Engineer: The target is a four helix bundle protein from the Bacteroidota/Chlorobiota group, and the binder is a nanobody.

Target: MEKNNLCERLLKFAVDVILYLRTIKNSIETIDMKRQLVKSSTSSGANYEESQGSPTKPDAKTKIGISLKEMRESNYFLRIFNKLELGDINKNESLVKESVELKLILASIINKL

Starting nanobody: QLQLVESGGGLVQPGGSLRLSCEASGFTDSIDLMGWYRQAPGKQRELVAFIFNDGSTEYADSVKGRFTISRDNAKNTVYLQMNSLRPEDTAIYYCAAFEIEGTYATRYWGKGTPVTVSS

Predicted starting complex, target first:
């Protein structure tokens, strides 16, 4: 049994993405994708955190929907970096797997609301 | 008290089929998300297939079209039909369940059922 605070888990994910991106050299082909991944990974956590203070369930569901959308985008860019064999491969593989699980958890929360 | 019990693993030839079962007991509410991970020797445990309480499903790309997950809500049981098995499907298959409460997700593991795909 493993119990996690999802706000903290999503925060850790965003930090770990940034630490992974530090292992990739900046270049014309990587810099824009790095910016987008930083944005999506941090926005996923931020929207989930904000949903915990929502005044209604429909409002919370909307914010968690954005969190899921951003996590799907994060997974997509992490898979691109995986295919290009960029940066620390162990960190990348762990983040790809974490993003898949986080997508499932976020989708399950949405379905339950 | 809370248990996930897998069955149906074994040895099978390439191209063969197996059906895994996982029965959940001791849970008071419907389980929000159930499914399967697998772990091959020397590799990290990876997601295989999951099914939501509403019946919708998610699959890893490596198993799409070959594996089918289903559930029987009355029995709190999930099934994984594995067709067209390949040697790279060799792994210990773990049932997993998620209970969602507020901002917390609790993950439960089964003990695993080994699957070997070999000539």
């Amino acid at each position: 049994m493993e119990k996690n605070n999802l706000c903290e888990r999503l925060l850790k994910f965003a930090v770990d993405v940034i630490l992974y991106l530090r292992t990739i050299k900046n270049s014309i082909e990587t810099i824009d994708m790095k910016r987008q991944l930083v944005k999506s990974s941090t926005s996923s956590g931020a929207n989930y955190e904000e949903s915990q203070g929502s005044p209604t369930k429909p409002d919370a569901k909307t914010k968690i929907g954005i969190s899921l959308k951003e996590m799907r985008e994060s997974n997509y860019f992490l898979r691109i970096f995986n295919k290009l064999e960029l940066g620390d491969i162990n960190k990348n593989e762990s983040l790809v797997k974490e993003s898949v699980e986080l997508k499932l958890i976020l989708a399950s929360i949405i379905n339950k609301l | 008290q809370l248990q996930l019990v897998e069955s149906g693993g074994g040895l099978v030839q390439p191209g063969g089929s197996l059906r895994l079962s996982c029965e959940a007991s001791g849970f008071t509410d419907s389980i929000d998300l159930m499914g399967w991970y697998r772990q091959a020797p020397g590799k990290q445990r990876e997601l295989v297939a999951f099914i939501f309480n509403d019946g919708s499903t998610e699959y890893a790309d490596s198993v799409k079209g070959r594996f089918t997950i289903s559930r029987d809500n009355a029995k709190n049981t999930v099934y994984l039909q594995m067709n067209s098995l390949r040697p790279e499907d060799t792994a210990i298959y773990y049932c997993a369940a998620f209970e969602i409460e507020g901002t917390y997700a609790t993950r439960y593991w089964g003990k695993g059922t080994p699957v070997t795909v070999s000539s």

Where is the site?

Analyst: It spans the target's N-terminal strand, the start of the following helix, Y48 and Q52, and the C-terminal helix. Numbering is sequential along each chain, not by an antibody scheme. All structures and binding effects here are computed predictions, not measurements.

Engineer: The first step is R107Y, in CDR3. What happens?

Analyst: It is predicted to be harmful. Arginine forms salt bridges with target E2 and E101. Tyrosine gives these up and rests against target N4 and R9, while the pose shifts and binder L33 and L47 leave target L104. The missing charge is a likely cause. The starting design remains the current lead.

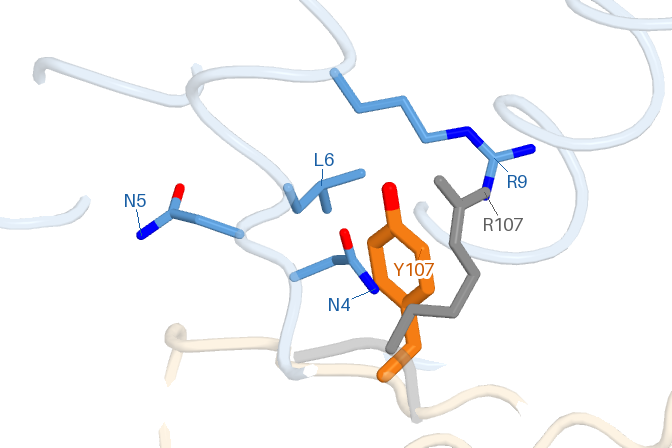
R107Y near target N4, L6 and R9, with the old binder laid onto the new pose; old side chains are gray, new ones orange and target residues blue. Dashes in these pictures mark polar contacts in a single prediction; the text follows the consensus of the predictions, so the two can differ.

Engineer: What about T103I with Y104Q, also in CDR3?

Analyst: The pair ranks lower. Isoleucine keeps the backbone hydrogen bond to target L6 and reaches Y48 and Q52. Glutamine, however, touches only N5 of the target strand, where tyrosine covers K3, N4 and N5. Either substitution could be responsible.

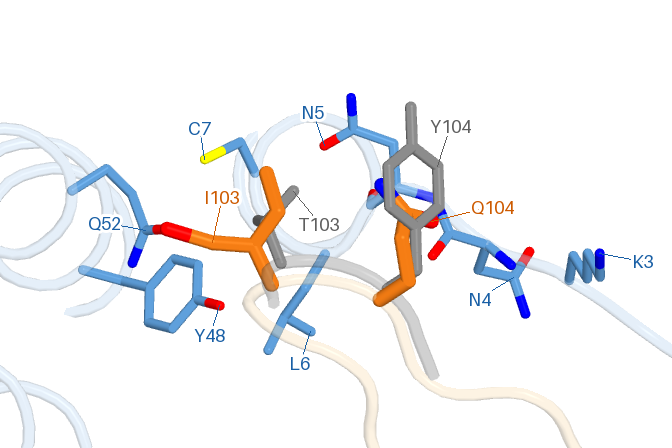
T103I and Y104Q with target K3 through C7, Y48 and Q52.

Engineer: And F50L in CDR2 with A105V in CDR3?

Analyst: Together they are predicted to be harmless, with no gain, so neither is kept. Position 50 still meets target L104, and position 105 still meets target L6 and I105. Binder D54 gains a hydrogen bond to target N111, while binder L47 loses contact with target V100 and L104.

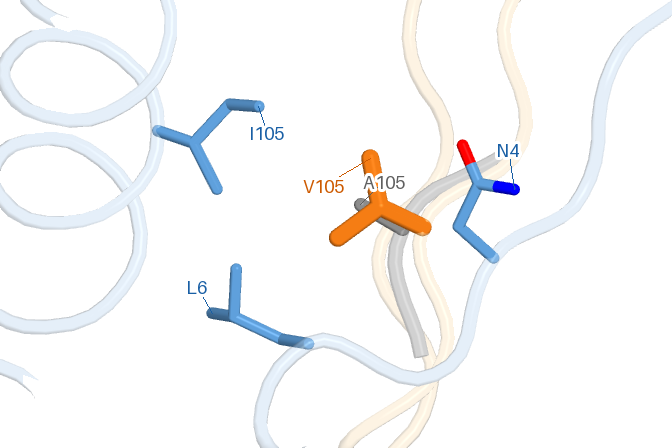
A105V with target N4, L6 and I105.

Engineer: How does T103V do alone?

Analyst: The modelled interaction gets weaker. Valine preserves the backbone bond to target L6 and leans on N5 and Q52, but binder A105 loses touch with L6. Valine replaces threonine's hydroxyl with a methyl, so I infer that these polar surroundings prefer a polar side chain.

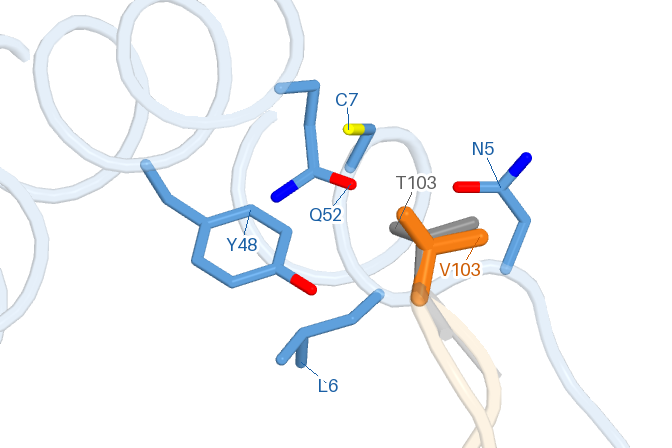
T103V with target N5, L6, C7, Y48 and Q52.

Engineer: Next is D32W in CDR1 with I100D in CDR3.

Analyst: The predicted effect is strongly negative, and the binder can no longer be placed reliably. In the current lead, D32 pairs with target K112 and I100 lies against target I109. Removing a salt bridge while putting a charge at a hydrophobic contact plausibly hurts, but the effects cannot be separated.

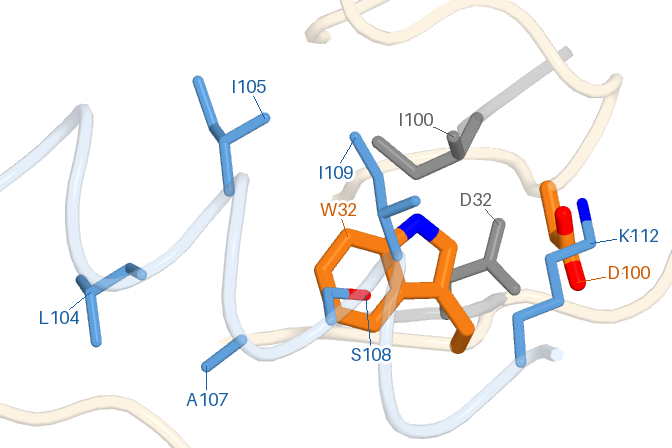
D32W and I100D laid onto the earlier pose, near target I105, S108, I109 and K112.

Engineer: What does R107H do?

Analyst: It ranks far lower. There is no trustworthy pose from which to read new contacts. Histidine is shorter than arginine and mostly neutral, so it probably cannot maintain the salt bridges to target E2 and E101.

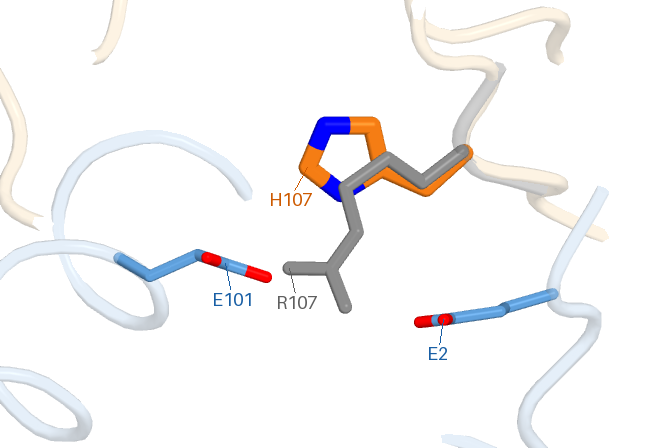
R107H laid onto the earlier pose, with target E2 and E101.

Engineer: And T103N together with R107K?

Analyst: The modelled interaction gets stronger, and this becomes the current lead. Asparagine keeps threonine's backbone bond to target L6 and adds hydrogen bonds to N5, Y48 and the backbone of C7. Lysine retains the salt bridges to target E2 and E101 and also lies against E101. An amide, which both donates and accepts hydrogen bonds, seems suited to position 103, though the credit belongs to the pair.

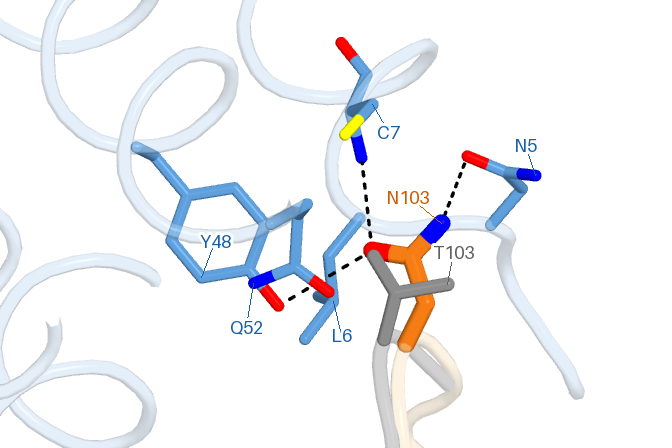
T103N with target N5, L6, C7, Y48 and Q52.

Engineer: What about A105V by itself on that design?

Analyst: It is predicted to be helpful and is carried forward. The partners are unchanged: a backbone bond to target N4 and packing against target L6 and I105. Valine may fill that hydrophobic space better. Its earlier pairing with F50L shows no gain, perhaps because of that partner or the different background.

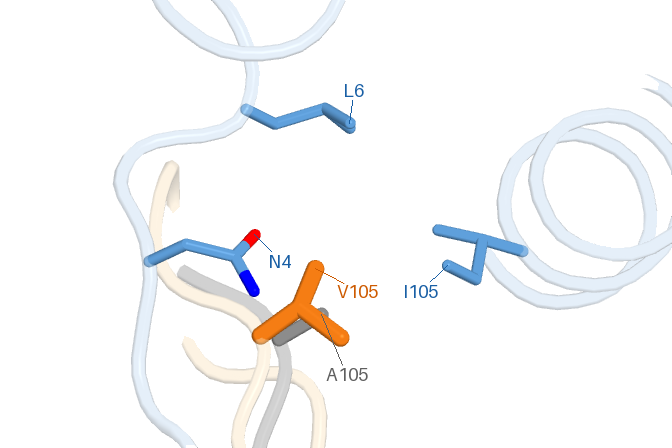
A105V beside target N4, L6 and I105.

Engineer: Next come S56Y in CDR2 and G102Y in CDR3.

Analyst: The predicted effect is negative. Serine only grazes target N111, and its replacement finds no stable partner. Y102 merely brushes target Y48 and Q52, little more than glycine does. Binder D54 loses its hydrogen bond to N111, although binder W109 gains one to target E2. The rings seem to add bulk without useful packing.

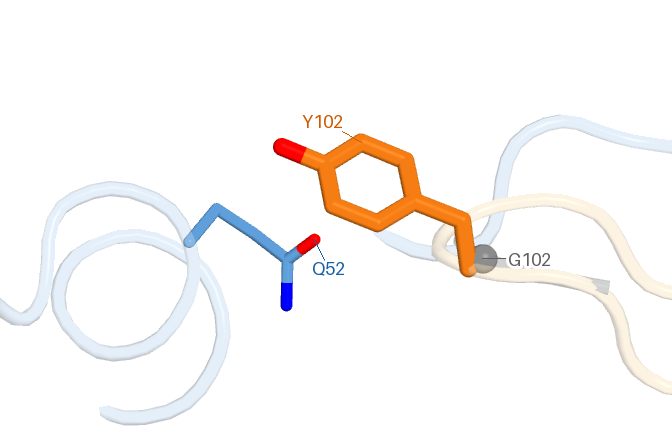
G102Y with target Q52.

Engineer: How does F98R, in CDR3, fare?

Analyst: It is predicted to be very harmful. Phenylalanine lies against target E101 and I105. Arginine keeps I105 and hydrogen bonds to target S108, but binder D32 loses its salt bridge to target K112, and binder L33 loses target L104. A charge in this largely hydrophobic patch apparently disturbs its neighbours.

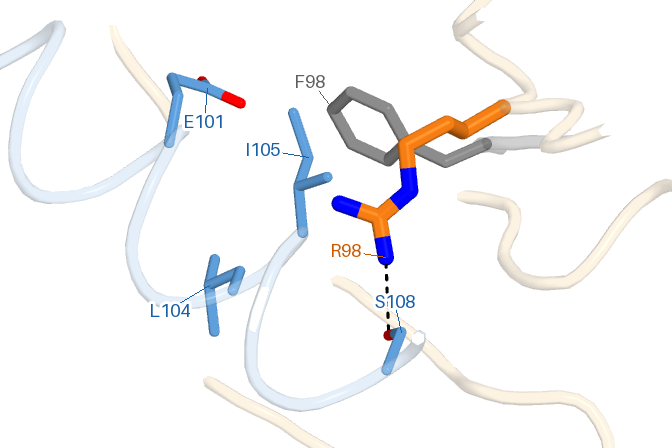
F98R with target E101, L104, I105 and S108.

Engineer: And K107Y?

Analyst: The modelled interaction gets much weaker. Tyrosine keeps the backbone bond to target E2 and hydrogen bonds to target R9 and E101, but the salt bridge to E101 is gone. As with the earlier tyrosine and histidine, this suggests that position 107 needs a positive charge.

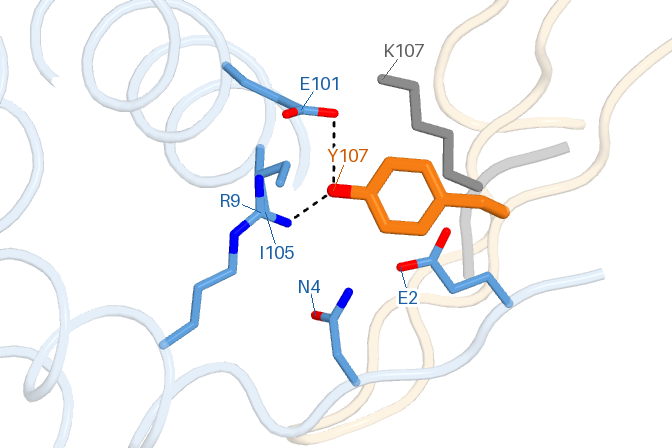
K107Y with target E2, R9 and E101.

Engineer: What about L33Y in CDR1, combined with N103T and V105D?

Analyst: That ranks far lower. Y33 keeps target L104 and adds S108, but threonine forfeits asparagine's hydrogen bonds to target N5, C7 and Y48. D105 gains a salt bridge to target R9, yet loses L6 and puts a charge against hydrophobic I105. These are plausible costs, though none is isolated.

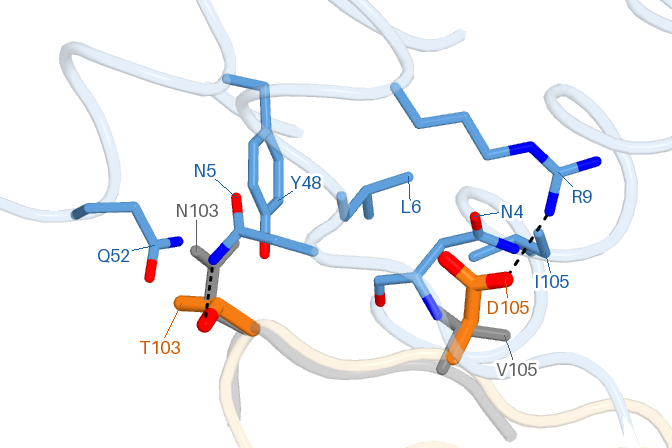
N103T and V105D with target N5, L6, R9, Y48 and I105.

Engineer: The next step pairs F52L and D54N in CDR2.

Analyst: The predicted effect is positive, and both enter the current lead. Leucine touches only target A107, where phenylalanine also reaches L104 and S108. Asparagine keeps the hydrogen bond to target N111 and now nestles against it. Elsewhere, binder E58 gains a salt bridge to target K103, and binder W109 a hydrogen bond to target E2. Those gains may outweigh the reduced packing.

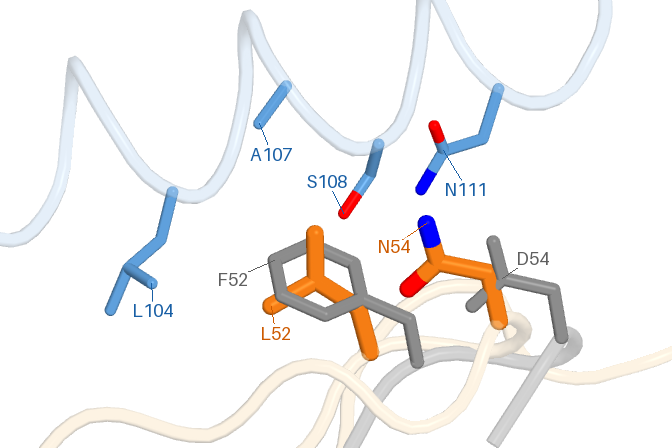
F52L and D54N with target L104, A107, S108 and N111.

Engineer: And V105H with T106V, in CDR3?

Analyst: The ranking is about level, so the current lead stays. Histidine retains valine's contacts and adds hydrogen bonds to target N4 and R9, while V106 reaches target K3 as well as M1. Binder K107 loses its backbone bond and salt bridge to target E2, which may cancel the gains.

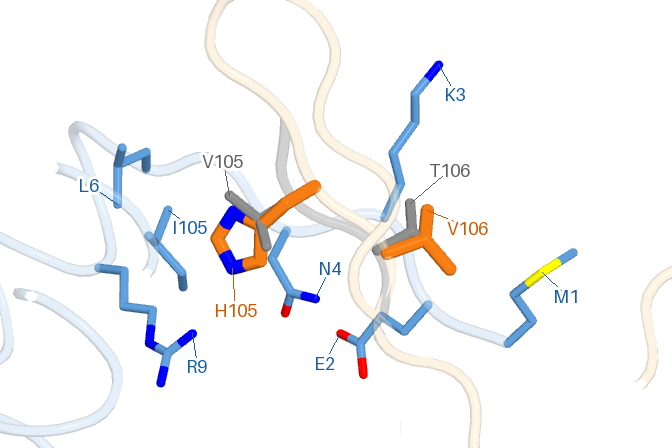
V105H and T106V with target M1 through N4, L6, R9 and I105.

Engineer: What happens with L52F and Y104W?

Analyst: The predicted effect is neutral, and the pair is not kept. Phenylalanine recovers target L104 and S108, and tryptophan covers target K3, N4 and N5 as tyrosine does. The bonds from binder N54 to target N111 and from binder E58 to target K103 disappear, suggesting a trade between packing and polar contacts.

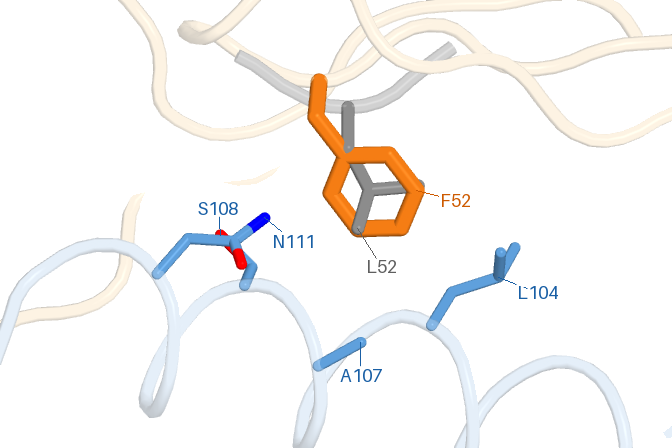
L52F with target L104, A107, S108 and N111.

Engineer: How about L33I, with E101R and Y104W in the binder's CDR3?

Analyst: This ranks higher and becomes the current lead. Isoleucine extends leucine's contact with target L104 to I105 and S108. Binder position 101 has no lasting target contact before or after, and W104 keeps tyrosine's partners. Binder N103 exchanges its hydrogen bonds to target N5 and C7 for one to Q52. Broader packing by I33 could explain the gain, but no substitution is isolated.

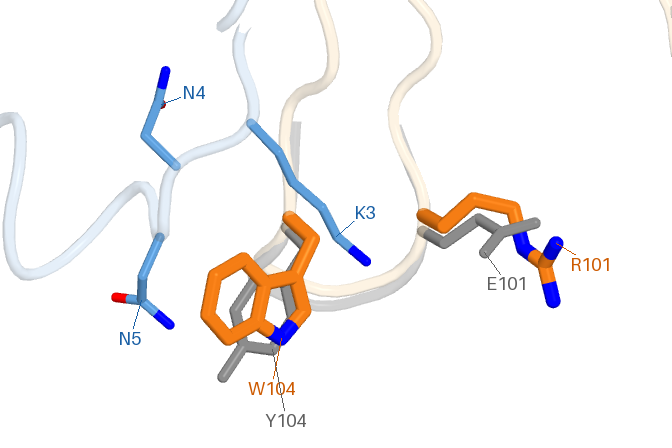
Y104W and E101R with target K3, N4 and N5.

Engineer: And I100V with N103Y?

Analyst: The pair is predicted to be harmful. The shorter valine keeps target I109 but no longer reaches I105. Tyrosine rests on target N5 and loses asparagine's hydrogen bonds to Y48 and Q52, while binder K107 loses its salt bridge to target E2. Any of these losses may contribute.

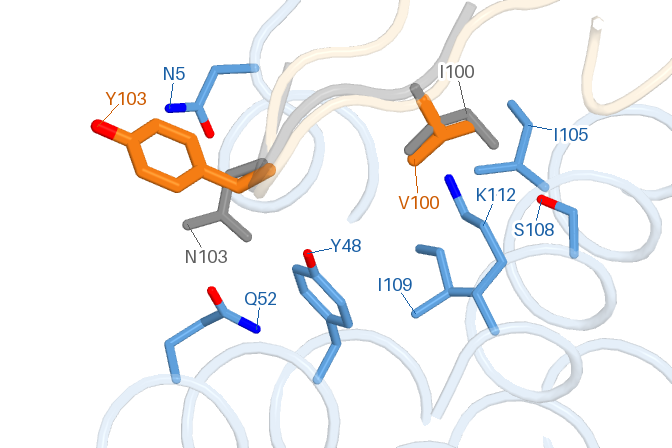
N103Y and I100V with target N5, Y48, Q52, I105 and I109.

Engineer: Which design is best overall?

Analyst: The one carrying L33I, F52L, D54N, E101R, T103N, Y104W, A105V and R107K. It ranks far higher than the start, and its interface is predicted with confidence.

Final nanobody: QLQLVESGGGLVQPGGSLRLSCEASGFTDSIDIMGWYRQAPGKQRELVAFILNNGSTEYADSVKGRFTISRDNAKNTVYLQMNSLRPEDTAIYYCAAFEIRGNWVTKYWGKGTPVTVSS

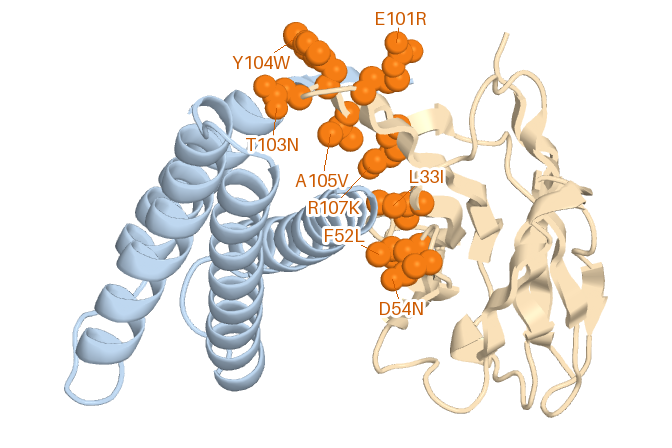
The final complex, with the target pale blue, the binder pale orange and side chains that differ from the start as orange spheres.

Engineer: So what does this target want from a binder?

Analyst: The predictions favor a CDR3 whose backbone, at positions 103, 105 and 107, pairs with target L6, N4 and E2. Along it, they favor a small polar side chain such as asparagine at 103, an aromatic ring at 104, valine over alanine at 105, and lysine or arginine at 107, facing target E2 and E101.

On the target's C-terminal helix, they favor covering L104, I105, A107 and I109 with hydrophobic side chains at binder positions 33, 50, 52, 98 and 100. Around that patch, binder D32, N54 and E58 supply polar partners for target K112, N111 and K103.

They argue most clearly against losing the positive charge at binder position 107 or placing arginine at 98, and also against hydrophobic side chains at 103. Aspartate at 100 or 105 and bulky rings at 32, 56 or 102 look unfavorable too, though that evidence comes only from combined substitutions.